# Fitting a nanobody to Sth1

The binder covers a stretch of yeast nuclear protein Sth1/Nps1 where helices and loops present an aromatic, hydrophobic patch bordered by polar and charged side chains. All structures and binding outcomes here are computed, not measured.

Target: GPHMGIFPTVEKLVEEMREQLDEVDSHPRTSIFEKLPSKRDYPDYFKVIEKPMAIDIILKNCKNGTYKTLEEVRQALQTMFENARFYNEEGSWVYVDADKLNEFTDEWFKEHSS

Starting nanobody: QVQLQESGGGLVQPGGSLRLSCAASGDVDSIVLLGWYRQSPGKQRELVATIVDDRPTIHVYSVKGRFTISRENAKNAWYLQMNSLKPEDTGVYYCHARLFPNGESWGQGTQVTVSS

Here is the predicted structure of the unmutated complex.
């Protein structure tokens, strides 16, 4: 069909990410990463985070062809996780979710990078 | 800052239904995850259901197909519909929210008792 390029593959990756639950309380680890808030409501966040990133943006960019390779997606996910670790204290639930999801995606890309 | 208020708990016979409500006030748009936890007598609190945007998840296998989590259109109330209730569903049910950029809020809890 139309080579939607990487979109179907990344859609599956995102669904697998959504299945990652916290080991203790089972909350979905992706919740904080799904969407960005508005700049109007959270201007301080957008002042300190140079390249805001979220899952909905990644999916949109895959669907519309802005991202053409899995490496571009990997870099976007890395930025997203680094933003969370930068903004939040080590050990906080957001920081932990970023770390655990980053470990999951690192392994996924190893399996899909040949 | 978000305040959560649960309602809808009570006493019900096995097989009955209850609908729990969680009303939120304050910075409601900061809520990135809404969850229902329960604590049965003598047990640890457990996550029952969550909703992210309009994507619900049931976390307790024994309630799958019986419990549904949903969100009010106006985004300031959430529901846990509990059908086909069993005595083992007895407990205190808590509404919990995770908030952008890194916050959390808990409701006070509402008692659900399913008598045999």
């Amino acid at each position: 069909g139309p080579h939607m390029g990487i979109f179907p593959t990344v859609e599956k990756l995102v669904e697998e990410m959504r299945e990652q639950l916290d080991e203790v309380d089972s909350h979905p680890r992706t919740s904080i990463f799904e969407k960005l808030p508005s700049k109007r409501d959270y201007p301080d966040y957008f002042k300190v985070i140079e390249k805001p990133m979220a899952i909905d943006i990644i999916l949109k960019n895959c669907k519309n062809g802005t991202y053409k390779t899995l490496e571009e997606v990997r870099q976007a996910l890395q930025t997203m996780f680094e933003n969370a670790r930068f903004y939040n204290e080590e050990g906080s639930w957001v920081y932990v979710d970023a770390d655990k999801l980053n470990e999951f995606t690192d392994e996924w890309f190893k399996e899909h990078s040949s | 800052q978000v305040q959560l208020q649960e309602s809808g708990g009570g006493l019900v016979q096995p097989g009955g239904s209850l609908r729990l409500s969680c009303a939120a006030s304050g910075d409601v748009d900061s809520i990135v995850l809404l969850g229902w936890y329960r604590q049965s007598p003598g047990k640890q609190r457990e996550l029952v259901a969550t909703i992210v945007d309009d994507r619900p998840t049931i976390h307790v296998y024994s309630v799958k197909g019986r419990f549904t989590i949903s969100r009010e259109n106006a985004k300031n109330a959430w529901y846990l519909q509990m059908n086909s209730l069993k005595p083992e569903d007895t407990g205190v049910y808590y509404c919990h929210a995770r908030l952008f950029p890194n916050g959390e809020s808990w409701g006070q809890g509402t008692q659900v008792t399913v008598s045999s």

Numbering runs sequentially along each chain, not by an antibody scheme. Changed residues belong to the binder, and their contact partners to the target. Each variant is built from and compared with the reference, the best design so far.

## The binding loops across the target face

True or false: Asp27 to Trp, Val32 to Ser, Phe100 to Trp and Pro101 to Tyr together weaken binding. In CDR1, Asp27 hydrogen-bonds to target Tyr42 and Val32 touches Ser31 and Ile32. In CDR3, Phe100 nestles among Ile32, Pro37, Tyr42 and Tyr45, while Pro101 meets Tyr87.

Prediction: True. The new rings all find partners, but position 27 loses its hydrogen bond and Ser32 touches only Ile32. No single change can be blamed.

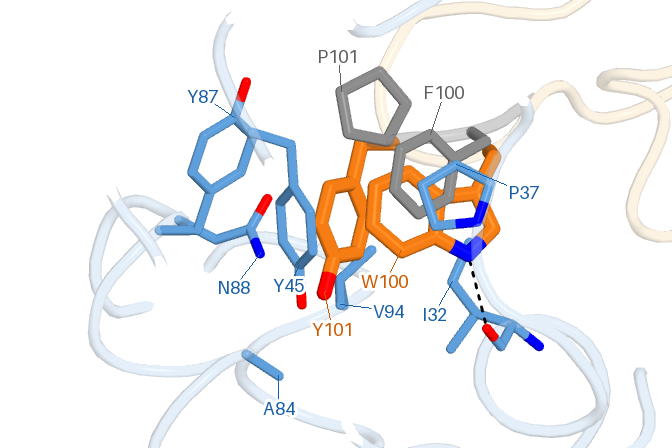
Phe100 to Trp and Pro101 to Tyr near target Ile32, Tyr45 and Tyr87, with old side chains gray, new ones orange and target residues blue. The close-ups each come from a single predicted structure, whose polar contacts are dashed; the text goes by what most predictions agree on, which may be fewer bonds.

Is binding tighter, looser or the same with Asp29 to Ala, Leu33 to Pro, Val52 to Ile and Gly103 to Ser? Asp29 lies near like-charged target Asp41, Leu33 touches Pro28 and Ser31, Val52 meets Ser31, and Gly103 grazes Trp93.

Prediction: Much looser, with no reliable binding arrangement. Proline may distort CDR1.

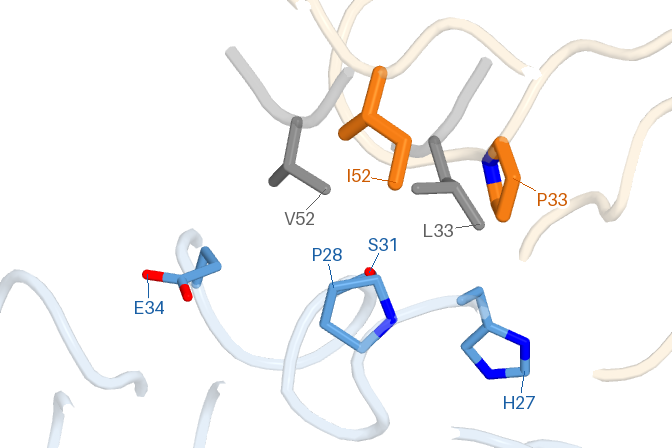
Leu33 to Pro and Val52 to Ile near target Pro28 and Ser31.

Would Asp29 to Trp, Thr50 to Phe, Arg55 to Asp and Pro101 to Leu improve on the reference? Thr50 rests on target Pro28, and Arg55 forms a salt bridge with Glu34 beside Arg18. Asp29 faces Asp41, and Pro101 touches Tyr87.

Prediction: No, a large step backward, with placement uncertain. Added bulk or the charge reversal could be responsible.

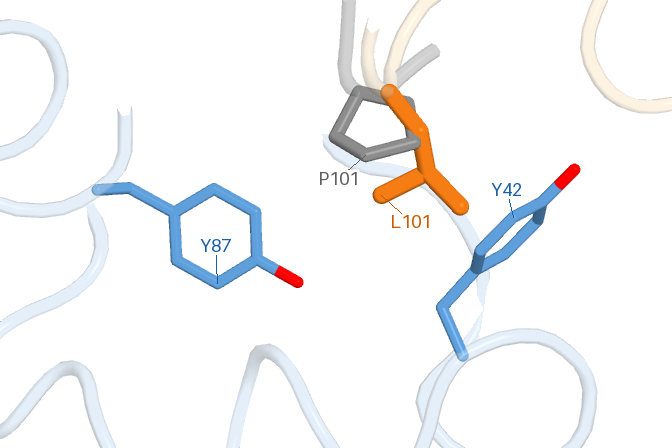
Pro101 to Leu, overlaid on the reference pose, near target Tyr42 and Tyr87.

True or false: Val32 to Ile, Val52 to His, Arg98 to Tyr and Pro101 to Val weaken binding. Arg98 pairs with target Asp25, hydrogen-bonds to His27 and lies against Trp93. Both valines touch Ser31, and Pro101 meets Tyr87.

Prediction: True, by a wide margin, and no convincing complex forms. Tyrosine cannot supply arginine's salt bridge, which may contribute.

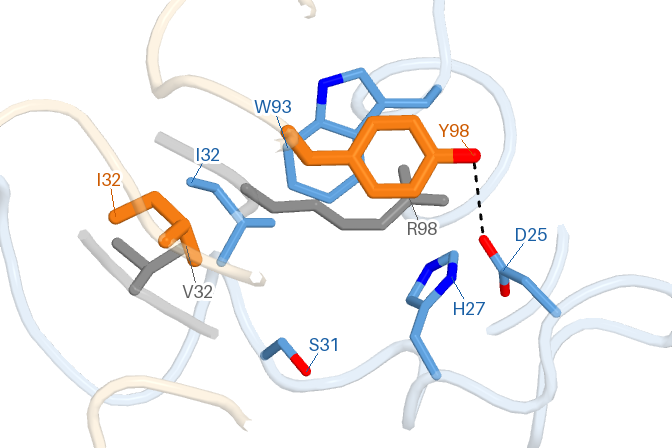
Arg98 to Tyr and Val32 to Ile near target Asp25, His27 and Ile32.

## CDR2 and the neighbouring loops

What is the verdict on Thr50 to Ile, in CDR2 against target Pro28: tighter, looser or the same?

Prediction: Looser. Ile50 touches His27 instead, and binder Leu33 leaves Pro28 and Ser31. The larger side chain seems to disturb its neighbours' fit.

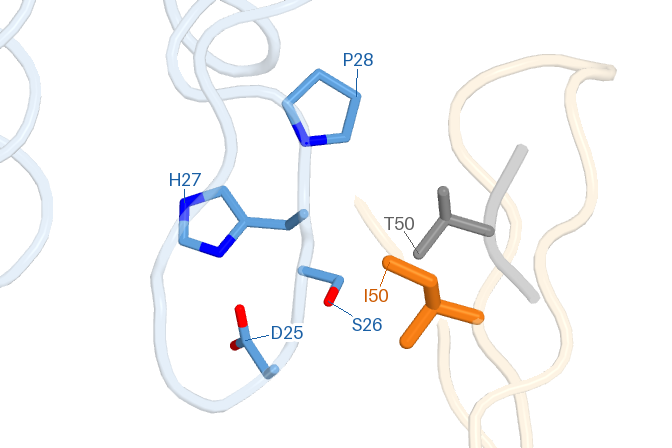
Thr50 to Ile near target His27 and Pro28.

Are Leu33 to Glu, Asp53 to Gly, Phe100 to Met and Gly103 to Pro an improvement? Leu33 touches target Pro28 and Ser31, and Phe100 fills the aromatic patch. Asp53 and Gly103 only brush Lys35 and Trp93, respectively.

Prediction: No, a major setback with no dependable pose. Losing the ring or altering backbone flexibility might explain it.

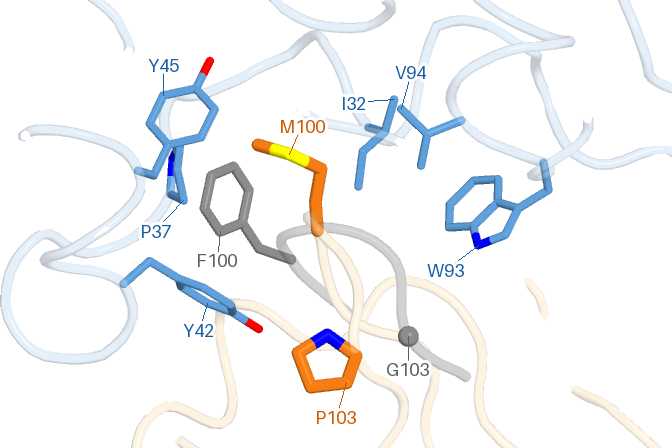
Phe100 to Met and Gly103 to Pro near target Tyr42, Tyr45 and Trp93.

True or false: His59 to Phe, Arg98 to Trp, Asn102 to Met and Glu104 to Ser weaken binding. His59 hydrogen-bonds to target Ser26's backbone, Arg98 pairs with Asp25, Asn102 hydrogen-bonds to Asn88 and Trp93, and Glu104 skims Trp93.

Prediction: True, severely, and the docking is uncertain. Several polar side chains disappear at once, a plausible cause.

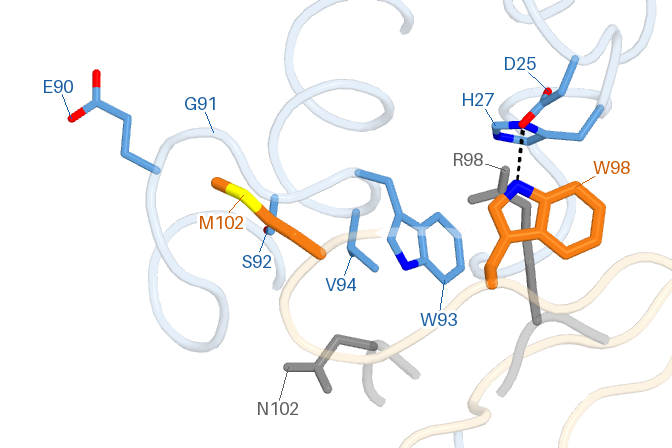
Arg98 to Trp and Asn102 to Met near target Asp25, His27 and Trp93.

Does Arg55 to Asp alone give tighter, looser or similar binding? Arg55 pairs with target Glu34 but also lies against positively charged Arg18.

Prediction: Far looser, with no trustworthy placement. Turning attraction to Glu34 into repulsion probably outweighs any relief near Arg18.

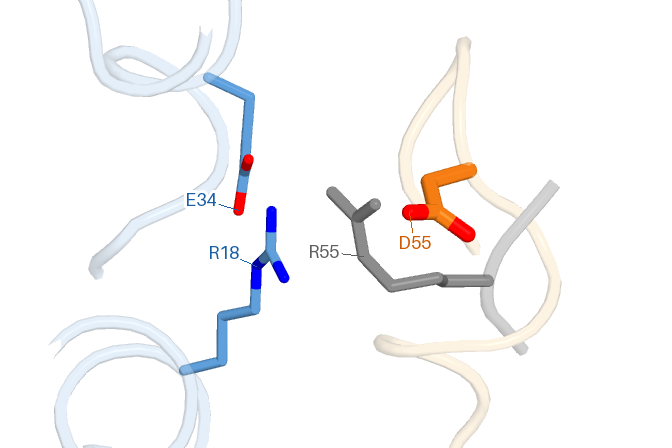
Arg55 to Asp, overlaid on the reference pose, near target Arg18 and Glu34.

## The rim and the contacts around target Ser31

Do Asp53 to Trp, Pro101 to Thr, Gly103 to Leu and Glu104 to Tyr improve on the reference? Pro101 touches target Tyr87, while the others make only glancing contact with Lys35 or Trp93.

Prediction: No, roughly equal, so the reference stays. The binder shifts, bringing its Trp53 against Ile32, Pro37 and Tyr42, and its Tyr104 against Val24. Positions 101 and 103 have no lasting contact, and gains apparently offset losses.

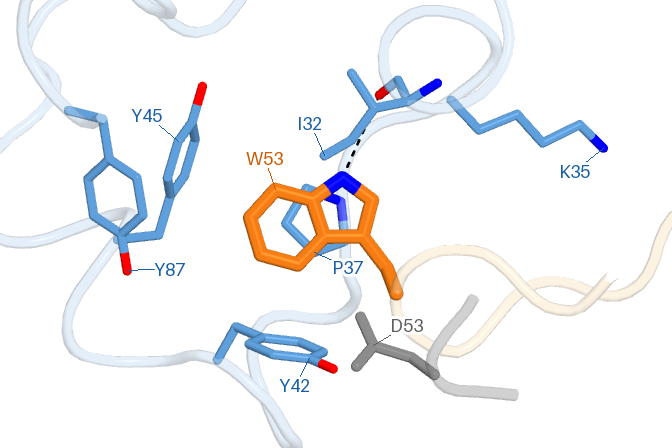
Asp53 to Trp, with the old binder overlaid on the new pose, near target Ile32, Pro37 and Tyr42.

True or false: Val32 to Ser, Leu33 to Arg, His59 to Gln and Arg98 to Leu weaken binding. Val32 and Leu33 touch target Ser31, His59 touches Leu21 and Pro28, and Arg98 pairs with Asp25.

Prediction: True, greatly, leaving no credible pose. The missing salt bridge is again one suspect among several.

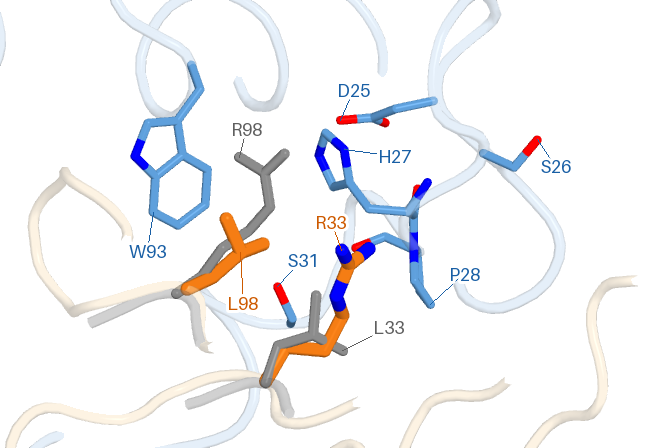
Arg98 to Leu and Leu33 to Arg, overlaid on the reference pose, near target Asp25 and Ser31.

Tighter, looser or the same with Asp29 to Ser, Asp53 to Asn, Pro56 to Ser and Gly103 to Arg? Asp29 faces target Asp41, Asp53 grazes Lys35, Gly103 grazes Trp93, and Pro56 has no regular partner.

Prediction: Looser. Ser29 hydrogen-bonds to Asp41, but binder Leu33 and Thr50 leave Pro28, and Val52 leaves Ser31. That lost packing may outweigh the new bond.

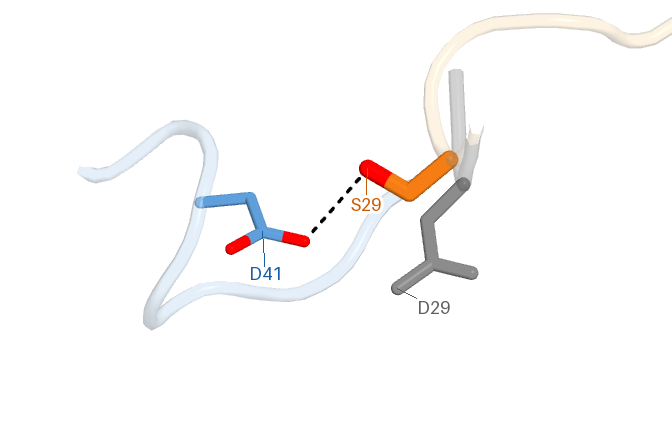
Asp29 to Ser beside target Asp41.

Is Val52 to Ala, at the CDR2 contact with target Ser31, an improvement?

Prediction: No, it is far worse, with no well-defined complex. Valine's branched side chain may fill space or brace the loop in a way alanine cannot.

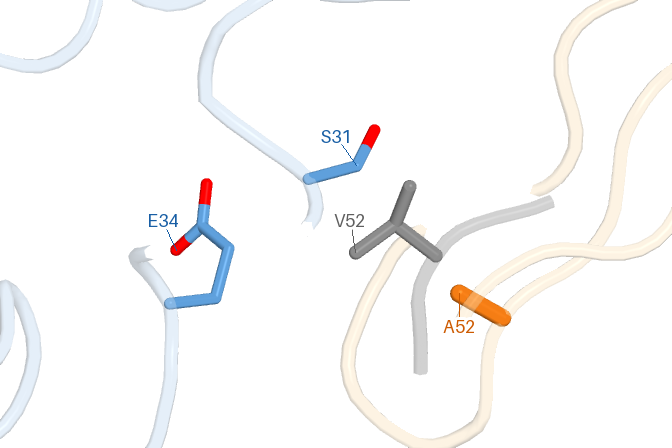
Val52 to Ala near target Ser31 and Glu34.

True or false: Leu33 to Glu alone weakens binding. This CDR1 leucine lies against target Pro28 and Ser31.

Prediction: False, binding strengthens, and this variant becomes the reference. Glu33 still touches Ser31 and now hydrogen-bonds to it, suggesting that an acceptor suits this hydroxyl-bearing spot. Its benefit was hidden in the earlier four-change variant.

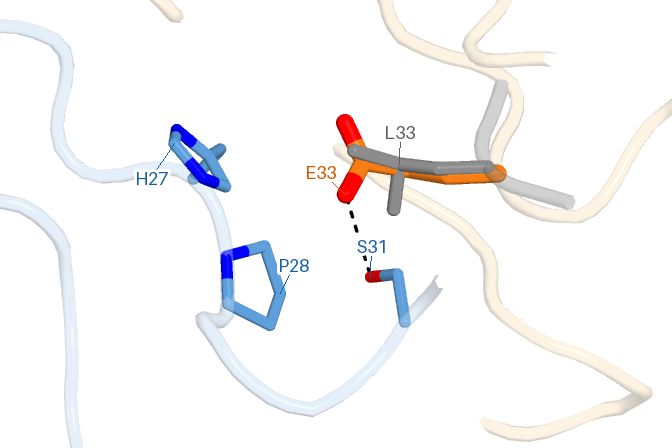
Leu33 to Glu near target His27, Pro28 and Ser31.

What is the verdict on Ser30 to Thr, where CDR1 touches target Tyr42?

Prediction: About the same, and it is not kept. Thr30 retains the contact, while binder Asp27 loses its hydrogen bond to Tyr42 at little apparent cost.

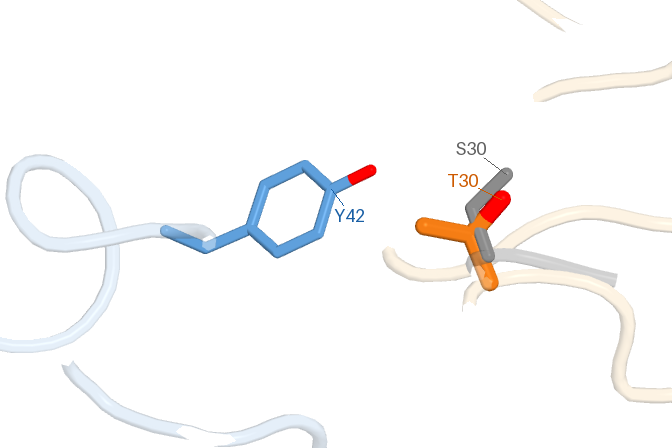
Ser30 to Thr beside target Tyr42.

## CDR3, the aromatic patch and the charged edge

Would Asp53 to Asn, Arg98 to Tyr, Phe100 to Trp and Asn102 to Ser be an improvement? Asp53 now pairs with target Lys35 near Glu34. Arg98 pairs with Asp25, Phe100 touches Pro37, Tyr42 and Tyr45, and Asn102 hydrogen-bonds to Asn88.

Prediction: No, a steep decline with no reliable pose. Losing the polar contacts of Arg98 and Asn102 could be the cause.

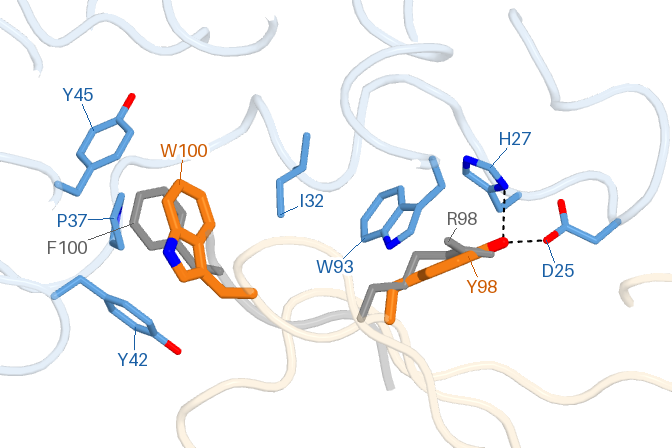
Phe100 to Trp and Arg98 to Tyr near target Asp25, Tyr42 and Tyr45.

True or false: Val52 to Trp, His59 to Ile, Arg98 to Phe and Phe100 to Tyr weaken binding. The original residues contact target Ser31, Ser26, Asp25 and the aromatic patch, respectively.

Prediction: True, sharply, with placement unresolved. Greater hydrophobic bulk seems a poor substitute for specific polar contacts.

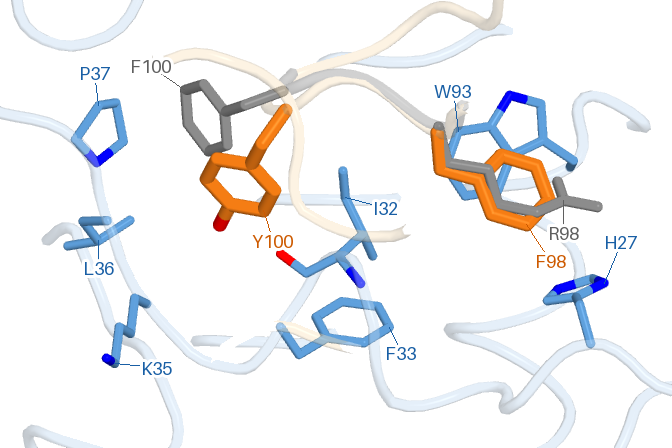
Phe100 to Tyr and Arg98 to Phe, overlaid on the reference pose, near target His27, Pro37 and Trp93.

Is binding tighter, looser or the same with only Phe100 to Trp? The phenyl ring rests against target Pro37, Tyr42 and Tyr45.

Prediction: Tighter, making this the reference. Trp100 keeps those partners, reaches Ile32 and adds a backbone hydrogen bond to Tyr42, while binder Asn102 gains Val94. The broader ring probably fills the patch better here.

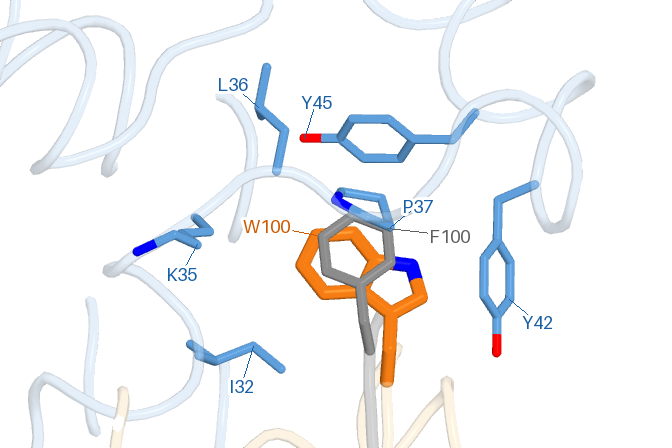
Phe100 to Trp among target Ile32, Pro37, Tyr42 and Tyr45.

Do Asp53 to Asn, Thr57 to Arg, Trp100 to Phe and Gly103 to Arg improve on the reference? Asp53 sits between target Lys35 and Glu34, Thr57 lacks a steady partner, Trp100 occupies the patch, and Gly103 brushes Trp93.

Prediction: Yes, and all four carry forward. Asn53 hydrogen-bonds to Lys35 without repelling Glu34. Arg57 pairs with Glu19 and hydrogen-bonds to Arg18's backbone. Phe100 also reaches Tyr87, while Arg103 only skims Trp93. Better charge matching is a plausible reason, though no change is isolated.

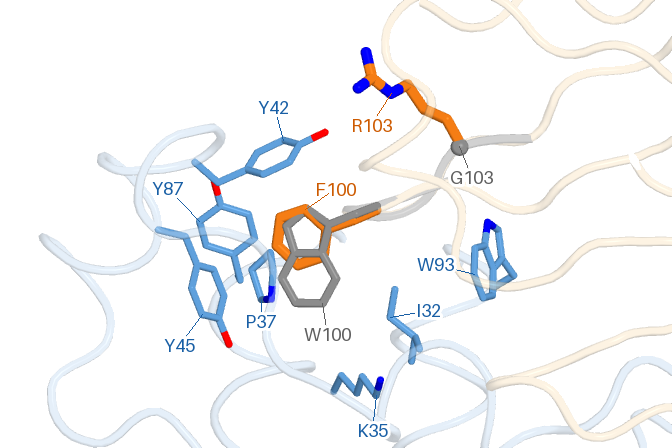
Trp100 to Phe and Gly103 to Arg near target Tyr42, Tyr87 and Trp93.

True or false: Phe100 to Tyr weakens binding. The ring now touches target Ile32, Pro37, Tyr42, Tyr45 and Tyr87.

Prediction: True, substantially. Tyr100 gains a backbone hydrogen bond to Tyr42 but loses Tyr87, and binder Asn102 loses Val94. The hydroxyl may fit poorly in this hydrophobic patch, though the contacts hardly explain so large a drop.

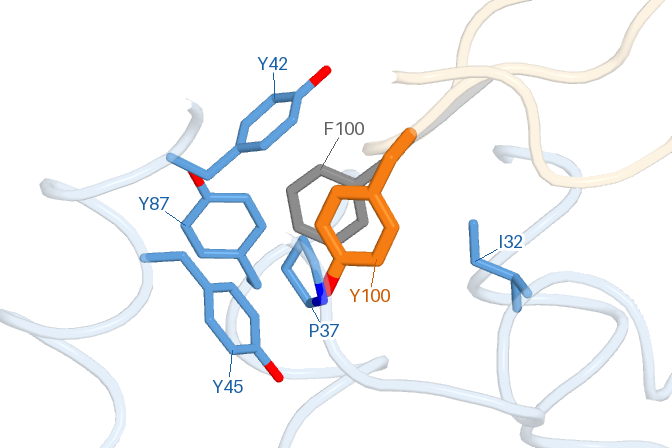
Phe100 to Tyr among target Ile32, Tyr42, Tyr45 and Tyr87.

## The whole interface

The best design carries Leu33 to Glu, Asp53 to Asn, Thr57 to Arg and Gly103 to Arg, with Phe100 restored. It is confidently placed and predicted to bind far better than the start.

Final nanobody: QVQLQESGGGLVQPGGSLRLSCAASGDVDSIVELGWYRQSPGKQRELVATIVNDRPRIHVYSVKGRFTISRENAKNAWYLQMNSLKPEDTGVYYCHARLFPNRESWGQGTQVTVSS

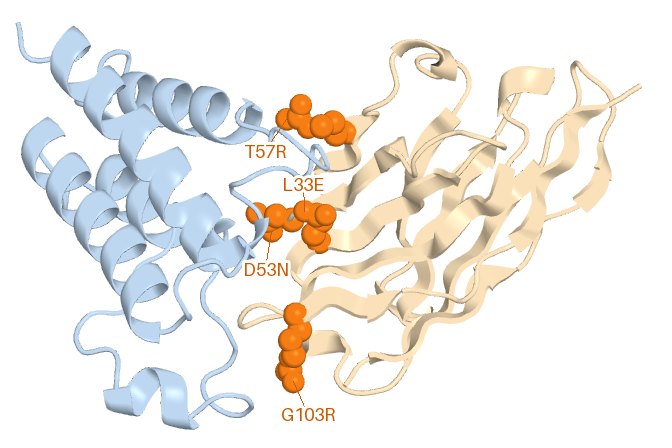
The final complex, with the target pale blue, the binder pale orange and side chains that differ from the start as orange spheres.

The predictions favor Phe or Trp at binder position 100 in the target's aromatic patch, Glu33 and Val52 against target Ser31, and a positive Arg55 facing target Glu34. They also favor keeping Arg98 at target Asp25, His59 at target Ser26 and Asn102 at target Asn88, although these are only replaced in groups. Asn53 and Arg57 appear to suit the charged edge, with the same caveat.

The predictions disfavor Tyr100, Asp55, Ala52 and Ile50 in the binder, along with wholesale replacement of polar contacts by hydrophobic bulk.